# A nanobody against a clostridial helix-turn-helix protein

The target is a helix-turn-helix protein from Clostridia.

Target sequence: MERPRFDIVASGERMREIRRQRNISVKQVMEYMGFESTQAVYKWEAGKCYPQADNLVALAILYNVSPMELLVEEDRVSSSSCLWGNLFAA

Starting nanobody: QVQLVESGGGSVQPGGSLRLSCVVSGYTSSIFFIGWFRQVPGKGLEWVSGIIWKKGSTYYADSVKGRFTISQDNAKNTVYLQMNSLKPEDTAMYYCAAFTYDSSTENYNSYWGKGTQVTVSS

Here is the predicted structure of the unmutated complex.
């Protein structure tokens, strides 16, 4: 079986979709995470970077979904991680 | 790298039970989640159950809740899927997968076993 790779843009869109379905605001996510601003959540949802693994797990708990529902499989096109150089490929 | 080896598949009658094992080896410190997936010929891959590595929080697809139990033995680096009240619809190739996060590249990856067949028929 082929190993899936993840699509950072699609994963961010999925995170936003699930958050909105649960009627959770970005501010509520920020407060749950203990962040000082909403910037990280917006960056995740915009596909600028992935949440680190501990934050991904925390989101999954907050949204009451498996972590696998927050990551979207890539369609065989190589996608870059959230590195500043890779943002220009989008 | 991470290697996974599934075992415990076989044939059972409806209502029977099987326990799948997934032995995990290699660079396990980057793993955050282990999942069981299944595939029926002619259909796509379906997530079945998962567990947060070490912490032990468990997740189940609705189709298996109450019938399947995922667990881990950290001393053996092994994840189990206890499958009870099996139905013909549970017939599939079952795969164990490890999901990793690499903080240096800020990337997620997955590693998959070769699968173990479960067949439920009278």
């Amino acid at each position: 079986m082929e190993r899936p790779r993840f699509d950072i843009v699609a994963s961010g869109e999925r995170m936003r979709e699930i958050r909105r379905q649960r009627n959770i605001s970005v501010k509520q996510v920020m407060e749950y995470m203990g962040f000082e601003s909403t910037q990280a959540v917006y960056k995740w949802e915009a596909g600028k970077c992935y949440p680190q693994a501990d934050n991904l797990v925390a989101l999954a708990i907050l949204y009451n979904v498996s972590p696998m529902e927050l990551l979207v499989e890539e369609d065989r096109v190589s996608s870059s991680s959230c590195l500043w150089g890779n943002l220009f490929a989008a | 790298q991470v290697q996974l080896v599934e075992s415990g598949g076989g044939s059972v009658q409806p209502g029977g039970s099987l326990r799948l094992s997934c032995v995990v080896s290699g660079y396990t410190s980057s793993i955050f989640f282990i999942g069981w997936f299944r595939q029926v010929p002619g259909k796509g891959l379906e997530w079945v159950s998962g567990i947060i590595w070490k912490k032990g929080s468990t997740y189940y697809a609705d189709s298996v809740k109450g019938r399947f139990t995922i667990s881990q033995d950290n001393a053996k680096n092994t994840v189990y899927l206890q499958m009870n009240s099996l139905k013909p619809e549970d017939t599939a190739m079952y795969y164990c997968a490890a999901f990793t996060y690499d903080s240096s590249t800020e990337n997620y990856n997955s590693y998959w076993g070769k699968g173990t067949q479960v067949t439920v028929s009278s």

All structures and effects on binding described here are computed, not measured.

## CDR3 and CDR2

What does Y101V do in the nanobody's CDR3? It brings a predicted loss against the starting design, our first reference. Y101 rests against target Q52 and A53, and with valine the complex cannot be modelled reliably. A short, branched side chain probably cannot cover the surface that the ring does.

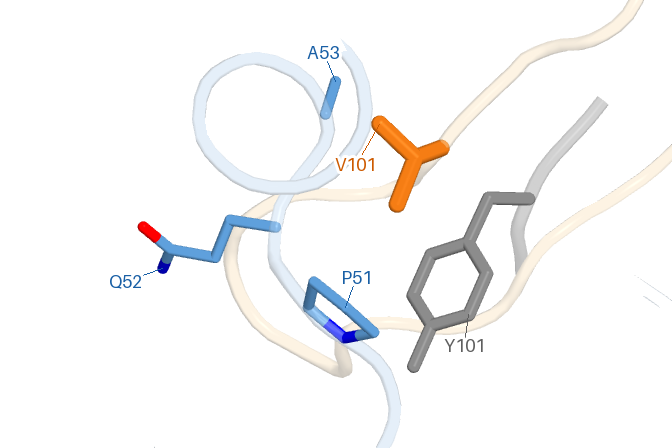
Y101V, with the old side chain in gray, the new one in orange, and target P51, Q52 and A53 in blue. Dashes in these pictures mark polar contacts in a single prediction; the description keeps to bonds found in a majority of the models.

How about Y59S/N107M, in CDR2 and CDR3? The pair is computed to be unfavorable. Y59 lies along target V65, S66 and P67, while N107 only grazes target Y50. The variant has no dependable pose. Losing the ring is a plausible cause, but this step cannot separate the two mutations.

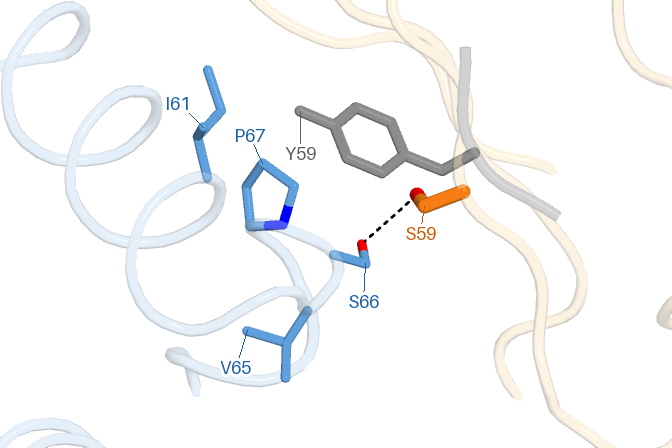
Y59S beside target I61, V65, S66 and P67.

What happens with N107I alone? It comes out behind in the prediction. A polar residue at the edge of target Y50 becomes hydrophobic, and the nanobody's placement turns uncertain. So faint an original contact does not explain the loss.

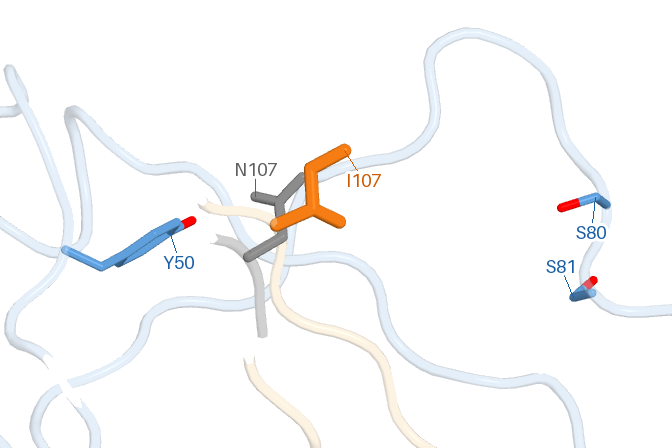
N107I near target Y50, S80 and S81.

And N107E at the same position? The prediction is essentially unchanged, so N107 stays. Glutamate gives up the light touch on target Y50 and finds no lasting partner. It may simply face solvent, which would suit it better than it suits isoleucine.

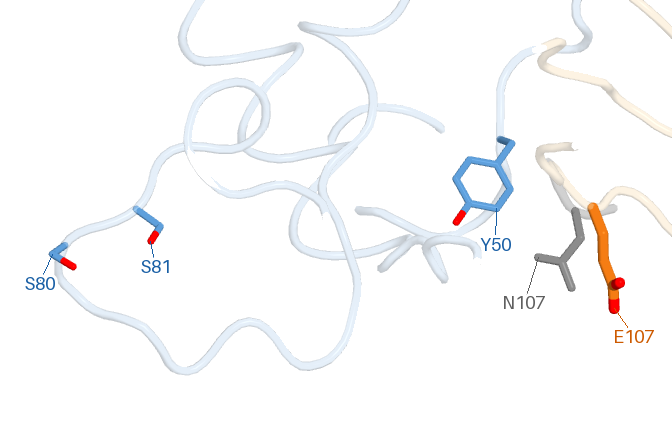
N107E near target Y50, S80 and S81.

What comes of removing a hydroxyl with Y101F? It is computed to be neutral and is not kept. Phenylalanine meets target Q52 and A53 just as tyrosine does. Together with the valine result, this suggests that the ring matters more than its hydroxyl.

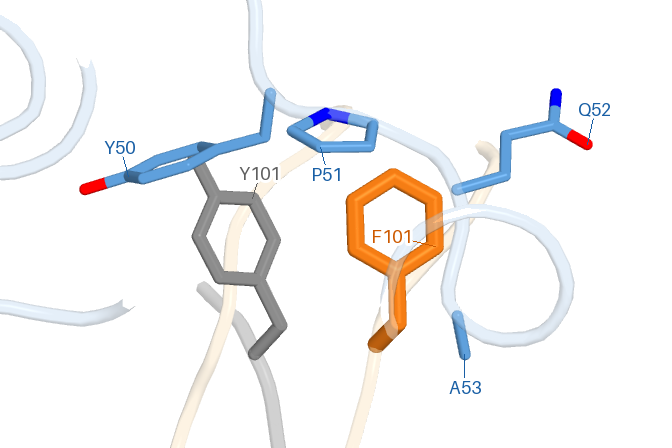
Y101F with target Y50, P51, Q52 and A53.

Where does K55T, in CDR2, leave us? With a predicted loss, and the starting design still as the reference. K55 only brushes target I61, yet the shorter, uncharged threonine yields no trustworthy pose. The contacts offer no clear reason.

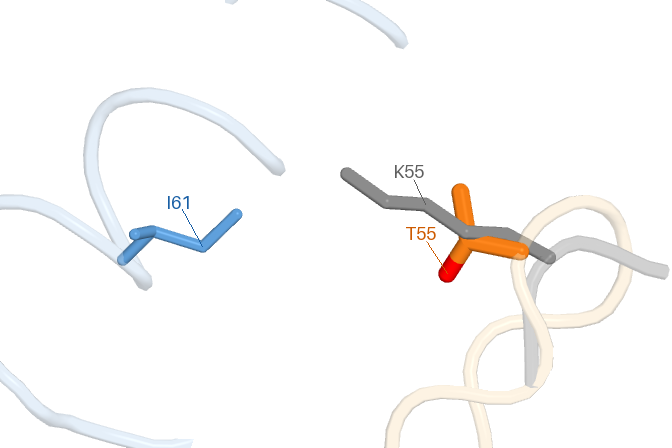
K55T laid onto the reference pose, near target I61.

## CDR3 and the target's N-terminal stretch

What should we expect from Y101W/N109D? This step gives a predicted gain and becomes the reference. The larger ring of W101 keeps target Q52 and A53 and also reaches Y50. N109 only skims target R5 and F6, whereas D109 forms a salt bridge with target R3. Broader aromatic contact, charge pairing or both could be responsible.

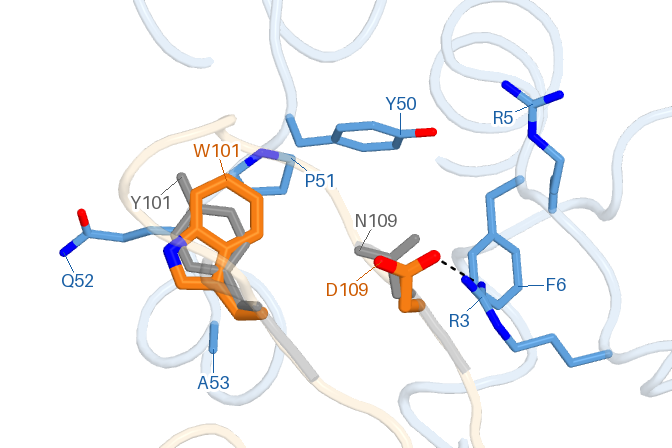
Y101W/N109D with target R3, R5, F6, Y50, Q52 and A53.

What if D109G then removes the acidic side chain? The prediction stays about level, and the reference keeps D109. Glycine loses the bridge to target R3 and lightly touches target F6, while binder W112 picks up target W84. The bridge seems dispensable here, although the new contact may compensate for it.

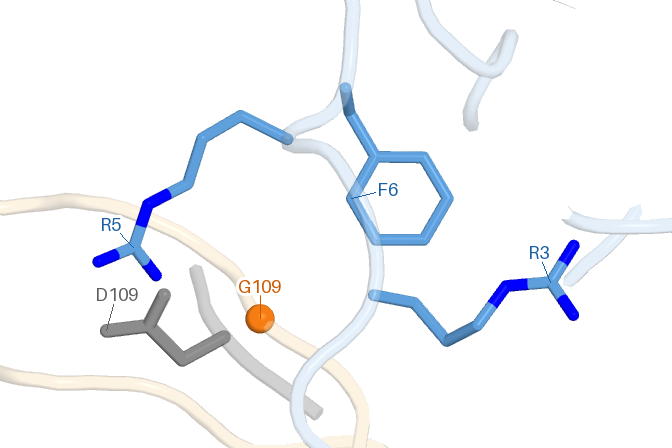
D109G with target R3, R5 and F6.

How does S110R fare, one position along? It comes out ahead in the prediction and is carried forward. Serine hardly reaches target R3 and P4. Arginine lies against target R5 and F6 and forms a salt bridge with target E73, which apparently outweighs having the positive R5 close by. Elsewhere, binder F32, F33 and L45 gain contacts with target P67, S66 and W84, respectively.

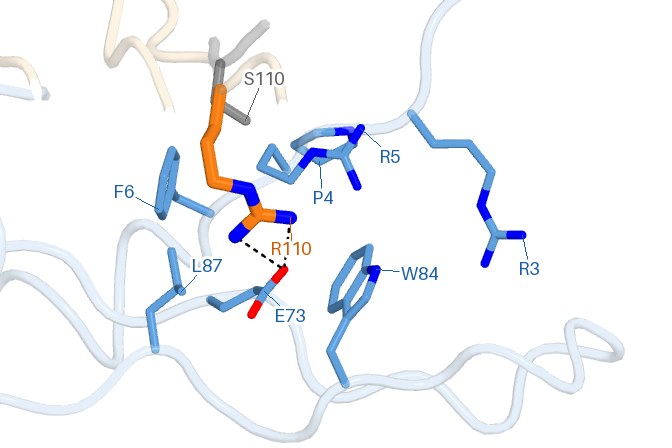
S110R among target R3, P4, R5, F6 and E73.

## The aromatic residues of CDR3 and CDR1

What does Y108S do to this reference? The predicted loss is large. Binder Y108 nestles among target F6, Y50, A53, L56 and L71 and hydrogen-bonds to the backbone of target P51 and A53. With serine, no reliable pose emerges. It still has a hydroxyl, but presumably can neither fill the site nor reach that backbone.

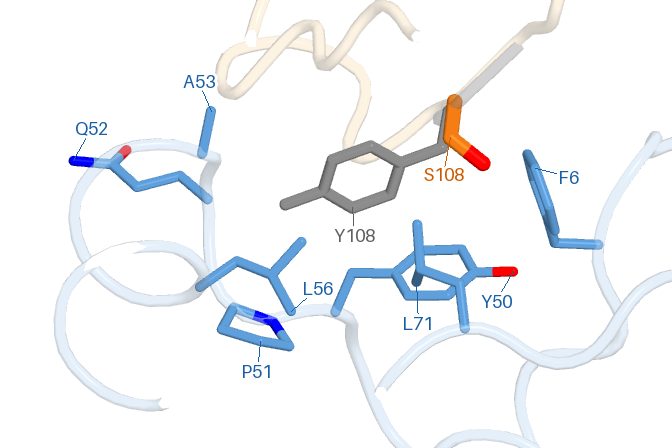
Y108S laid onto the reference pose, among target F6, Y50, P51, A53, L56 and L71.

What about F33L, in CDR1? It is computed to be strongly unfavorable. F33 covers target S66, P67 and M68, and the leucine variant cannot be placed with confidence. Hydrophobicity alone seems insufficient, perhaps because a flat aromatic face fits especially well against proline and methionine.

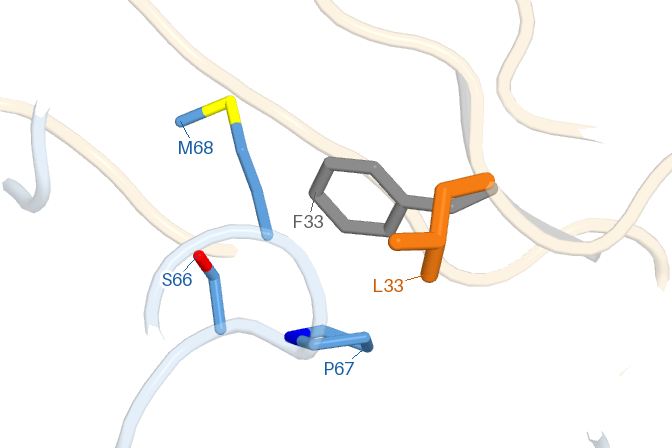
F33L laid onto the reference pose, beside target S66, P67 and M68.

## The charged pair in CDR3 and the aromatic contacts

What follows when D109E lengthens the acid by one carbon? The design falls far behind in the prediction. In the current reference, D109 pairs with target R5, whereas glutamate pairs with target R3. The pose shifts, binder W47 loses target F88, and binder R110 is no longer near R5. Since glycine is tolerated before R110 is present, the cost may come from rearranging this particular interface.

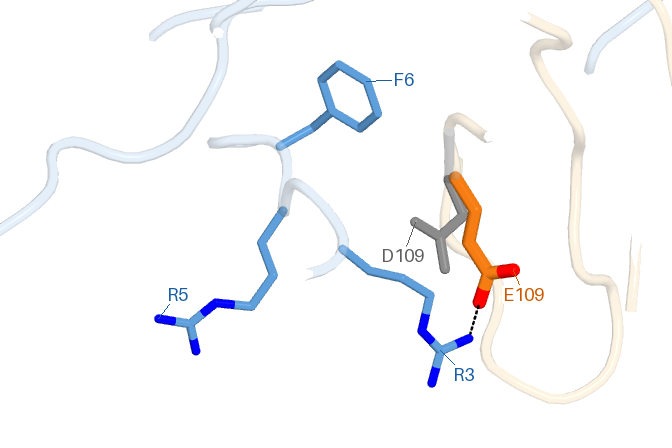
D109E with target R3, R5 and F6.

How does the combination D109Y/R110D compare? It brings a large predicted loss. The salt bridges to target R5 and E73 both disappear: Y109 merely skims target E2, R3, P4 and F6, and D110 has no consistent partner. The nanobody shifts, with its F33 losing target S66 and its L45 losing target W84. Either mutation could contribute.

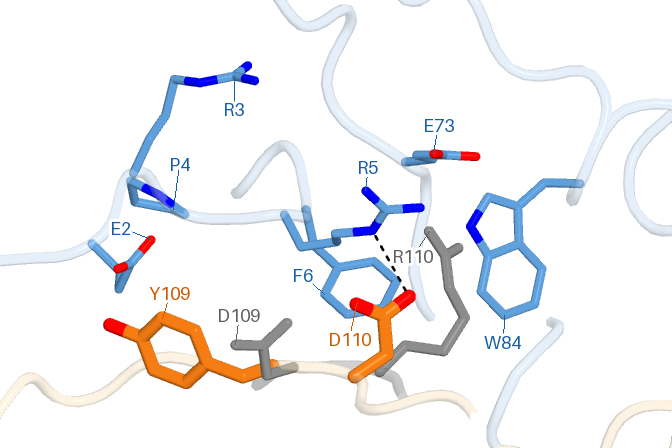
D109Y/R110D with target E2, R3, P4, R5, F6 and E73.

What is the effect of Y108M? It is computed to be highly unfavorable, with no convincing pose. Methionine is hydrophobic and flexible, but it has neither the ring that sits among target F6, Y50 and L56 nor a hydroxyl to offer the backbone. With serine also far behind, the site appears to need more than polarity or hydrophobicity alone.

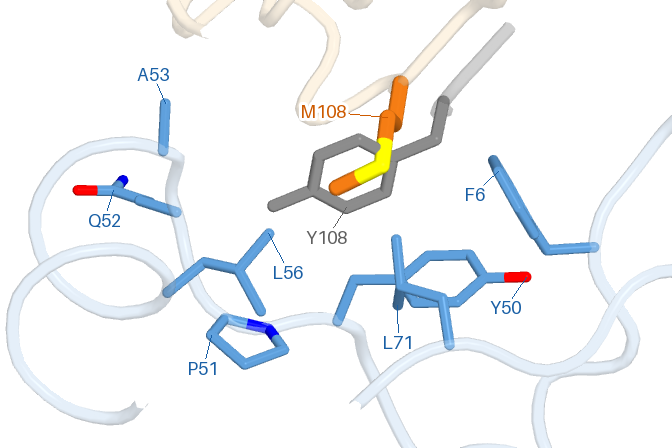
Y108M among target F6, Y50, P51, A53, L56 and L71.

And F33Q/Y108F, across two loops? The predicted loss is again large, and the binding mode is uncertain. Glutamine puts a polar amide where a ring meets target P67 and M68. Phenylalanine keeps the ring at 108 but lacks the hydroxyl for bonding to target P51 and A53. Because leucine at binder position 33 is already very costly, we cannot tell what that hydroxyl is worth.

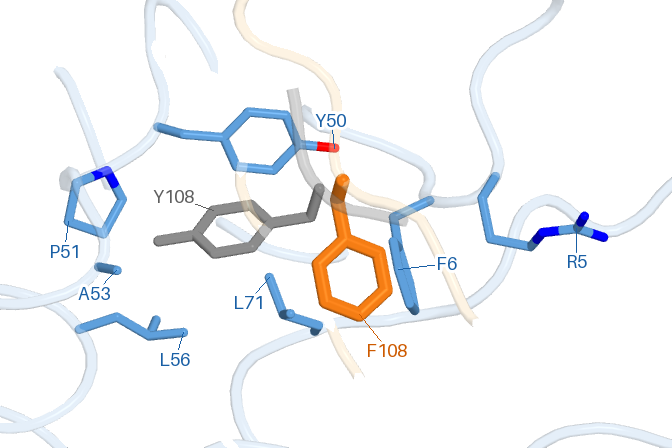
Y108F laid onto the reference pose, among target F6, Y50, P51, A53, L56 and L71.

What does R110D do by itself? It comes out far behind in the prediction. The salt bridge with target E73 gives way to two neighboring negative charges, and the contacts with target R5 and F6 go. Binder W47 gains target S66 but loses F88, while binder F32 and F33 lose target P67 and S66, respectively. Repulsion and lost packing probably both count.

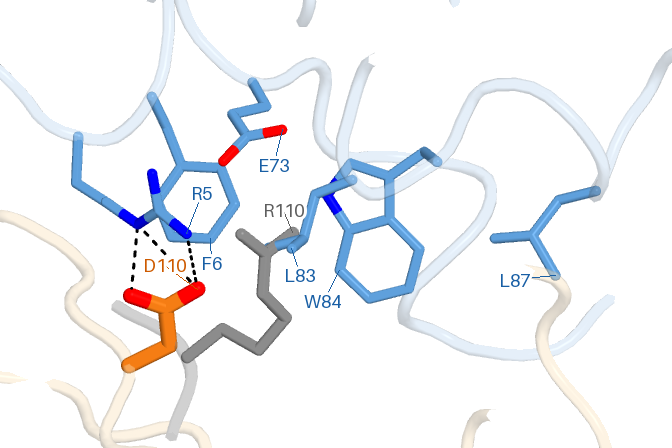
R110D with target R5, F6 and E73.

## CDR3 beside target F6, M68 and Y50

What happens when F99Y adds a hydroxyl near the start of CDR3? The mutation is computed to be favorable and joins the reference. Tyrosine keeps the contacts with target F6 and M68 but drops L87, and binder W47 loses target F88. No new hydrogen bond appears for Y99, so the contacts leave the gain unexplained.

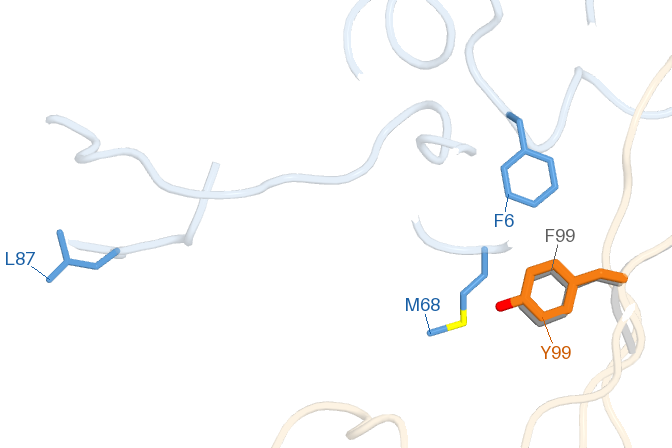
F99Y with target F6, M68 and L87.

How does N107E behave in this background? It makes no appreciable predicted difference and is not adopted. As before, asparagine grazes target Y50 and glutamate makes no persistent contact, so the added charge seems to have nothing to pair with.

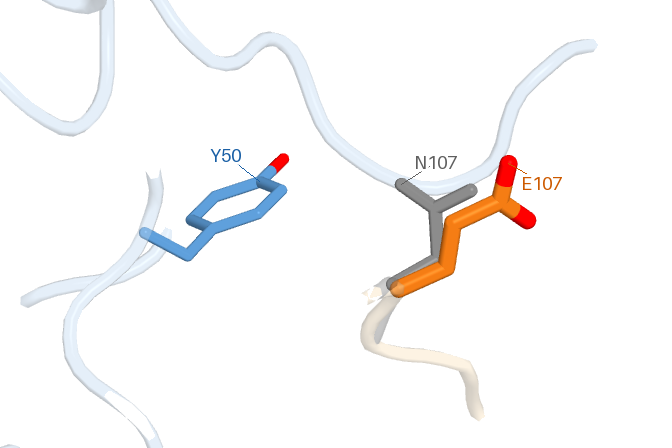
N107E beside target Y50.

## The whole interface

The best design carries F99Y/Y101W/N109D/S110R. It shows a large predicted gain over the start, and its interface is modelled with confidence.

Final nanobody: QVQLVESGGGSVQPGGSLRLSCVVSGYTSSIFFIGWFRQVPGKGLEWVSGIIWKKGSTYYADSVKGRFTISQDNAKNTVYLQMNSLKPEDTAMYYCAAYTWDSSTENYDRYWGKGTQVTVSS

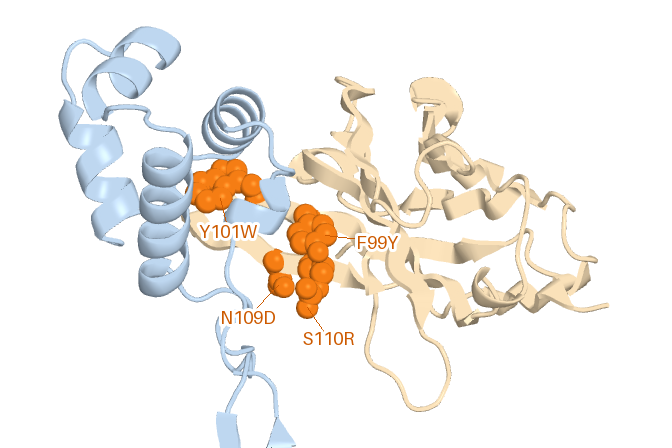
The final complex, with the target in pale blue, the binder in pale orange and the side chains of F99Y/Y101W/N109D/S110R as orange spheres.

What, then, does this target want from a binder? The predictions favor a largely aromatic surface. Tyrosine at binder position 108 fills the site around target F6, Y50, L56 and L71 and bonds to the backbone, while phenylalanine at 33 covers target S66, P67 and M68. Position 101 favors a ring over target Q52 and A53, with tryptophan also reaching Y50, and position 99 favors tyrosine over phenylalanine. Binder F32, F37, W47, I52 and Y59 complete the hydrophobic surface, though none is tested alone.

Beside these rings, the predictions favor arginine at binder position 110, facing target E73, and with it aspartate rather than glutamate at 109, facing target R5. They argue against replacing the rings at 33, 101 or 108 with nonaromatic side chains, and against aspartate at 110. Even lightly engaged positions call for care: binder position 107 tolerates glutamate but not isoleucine, and 55 favors lysine over threonine.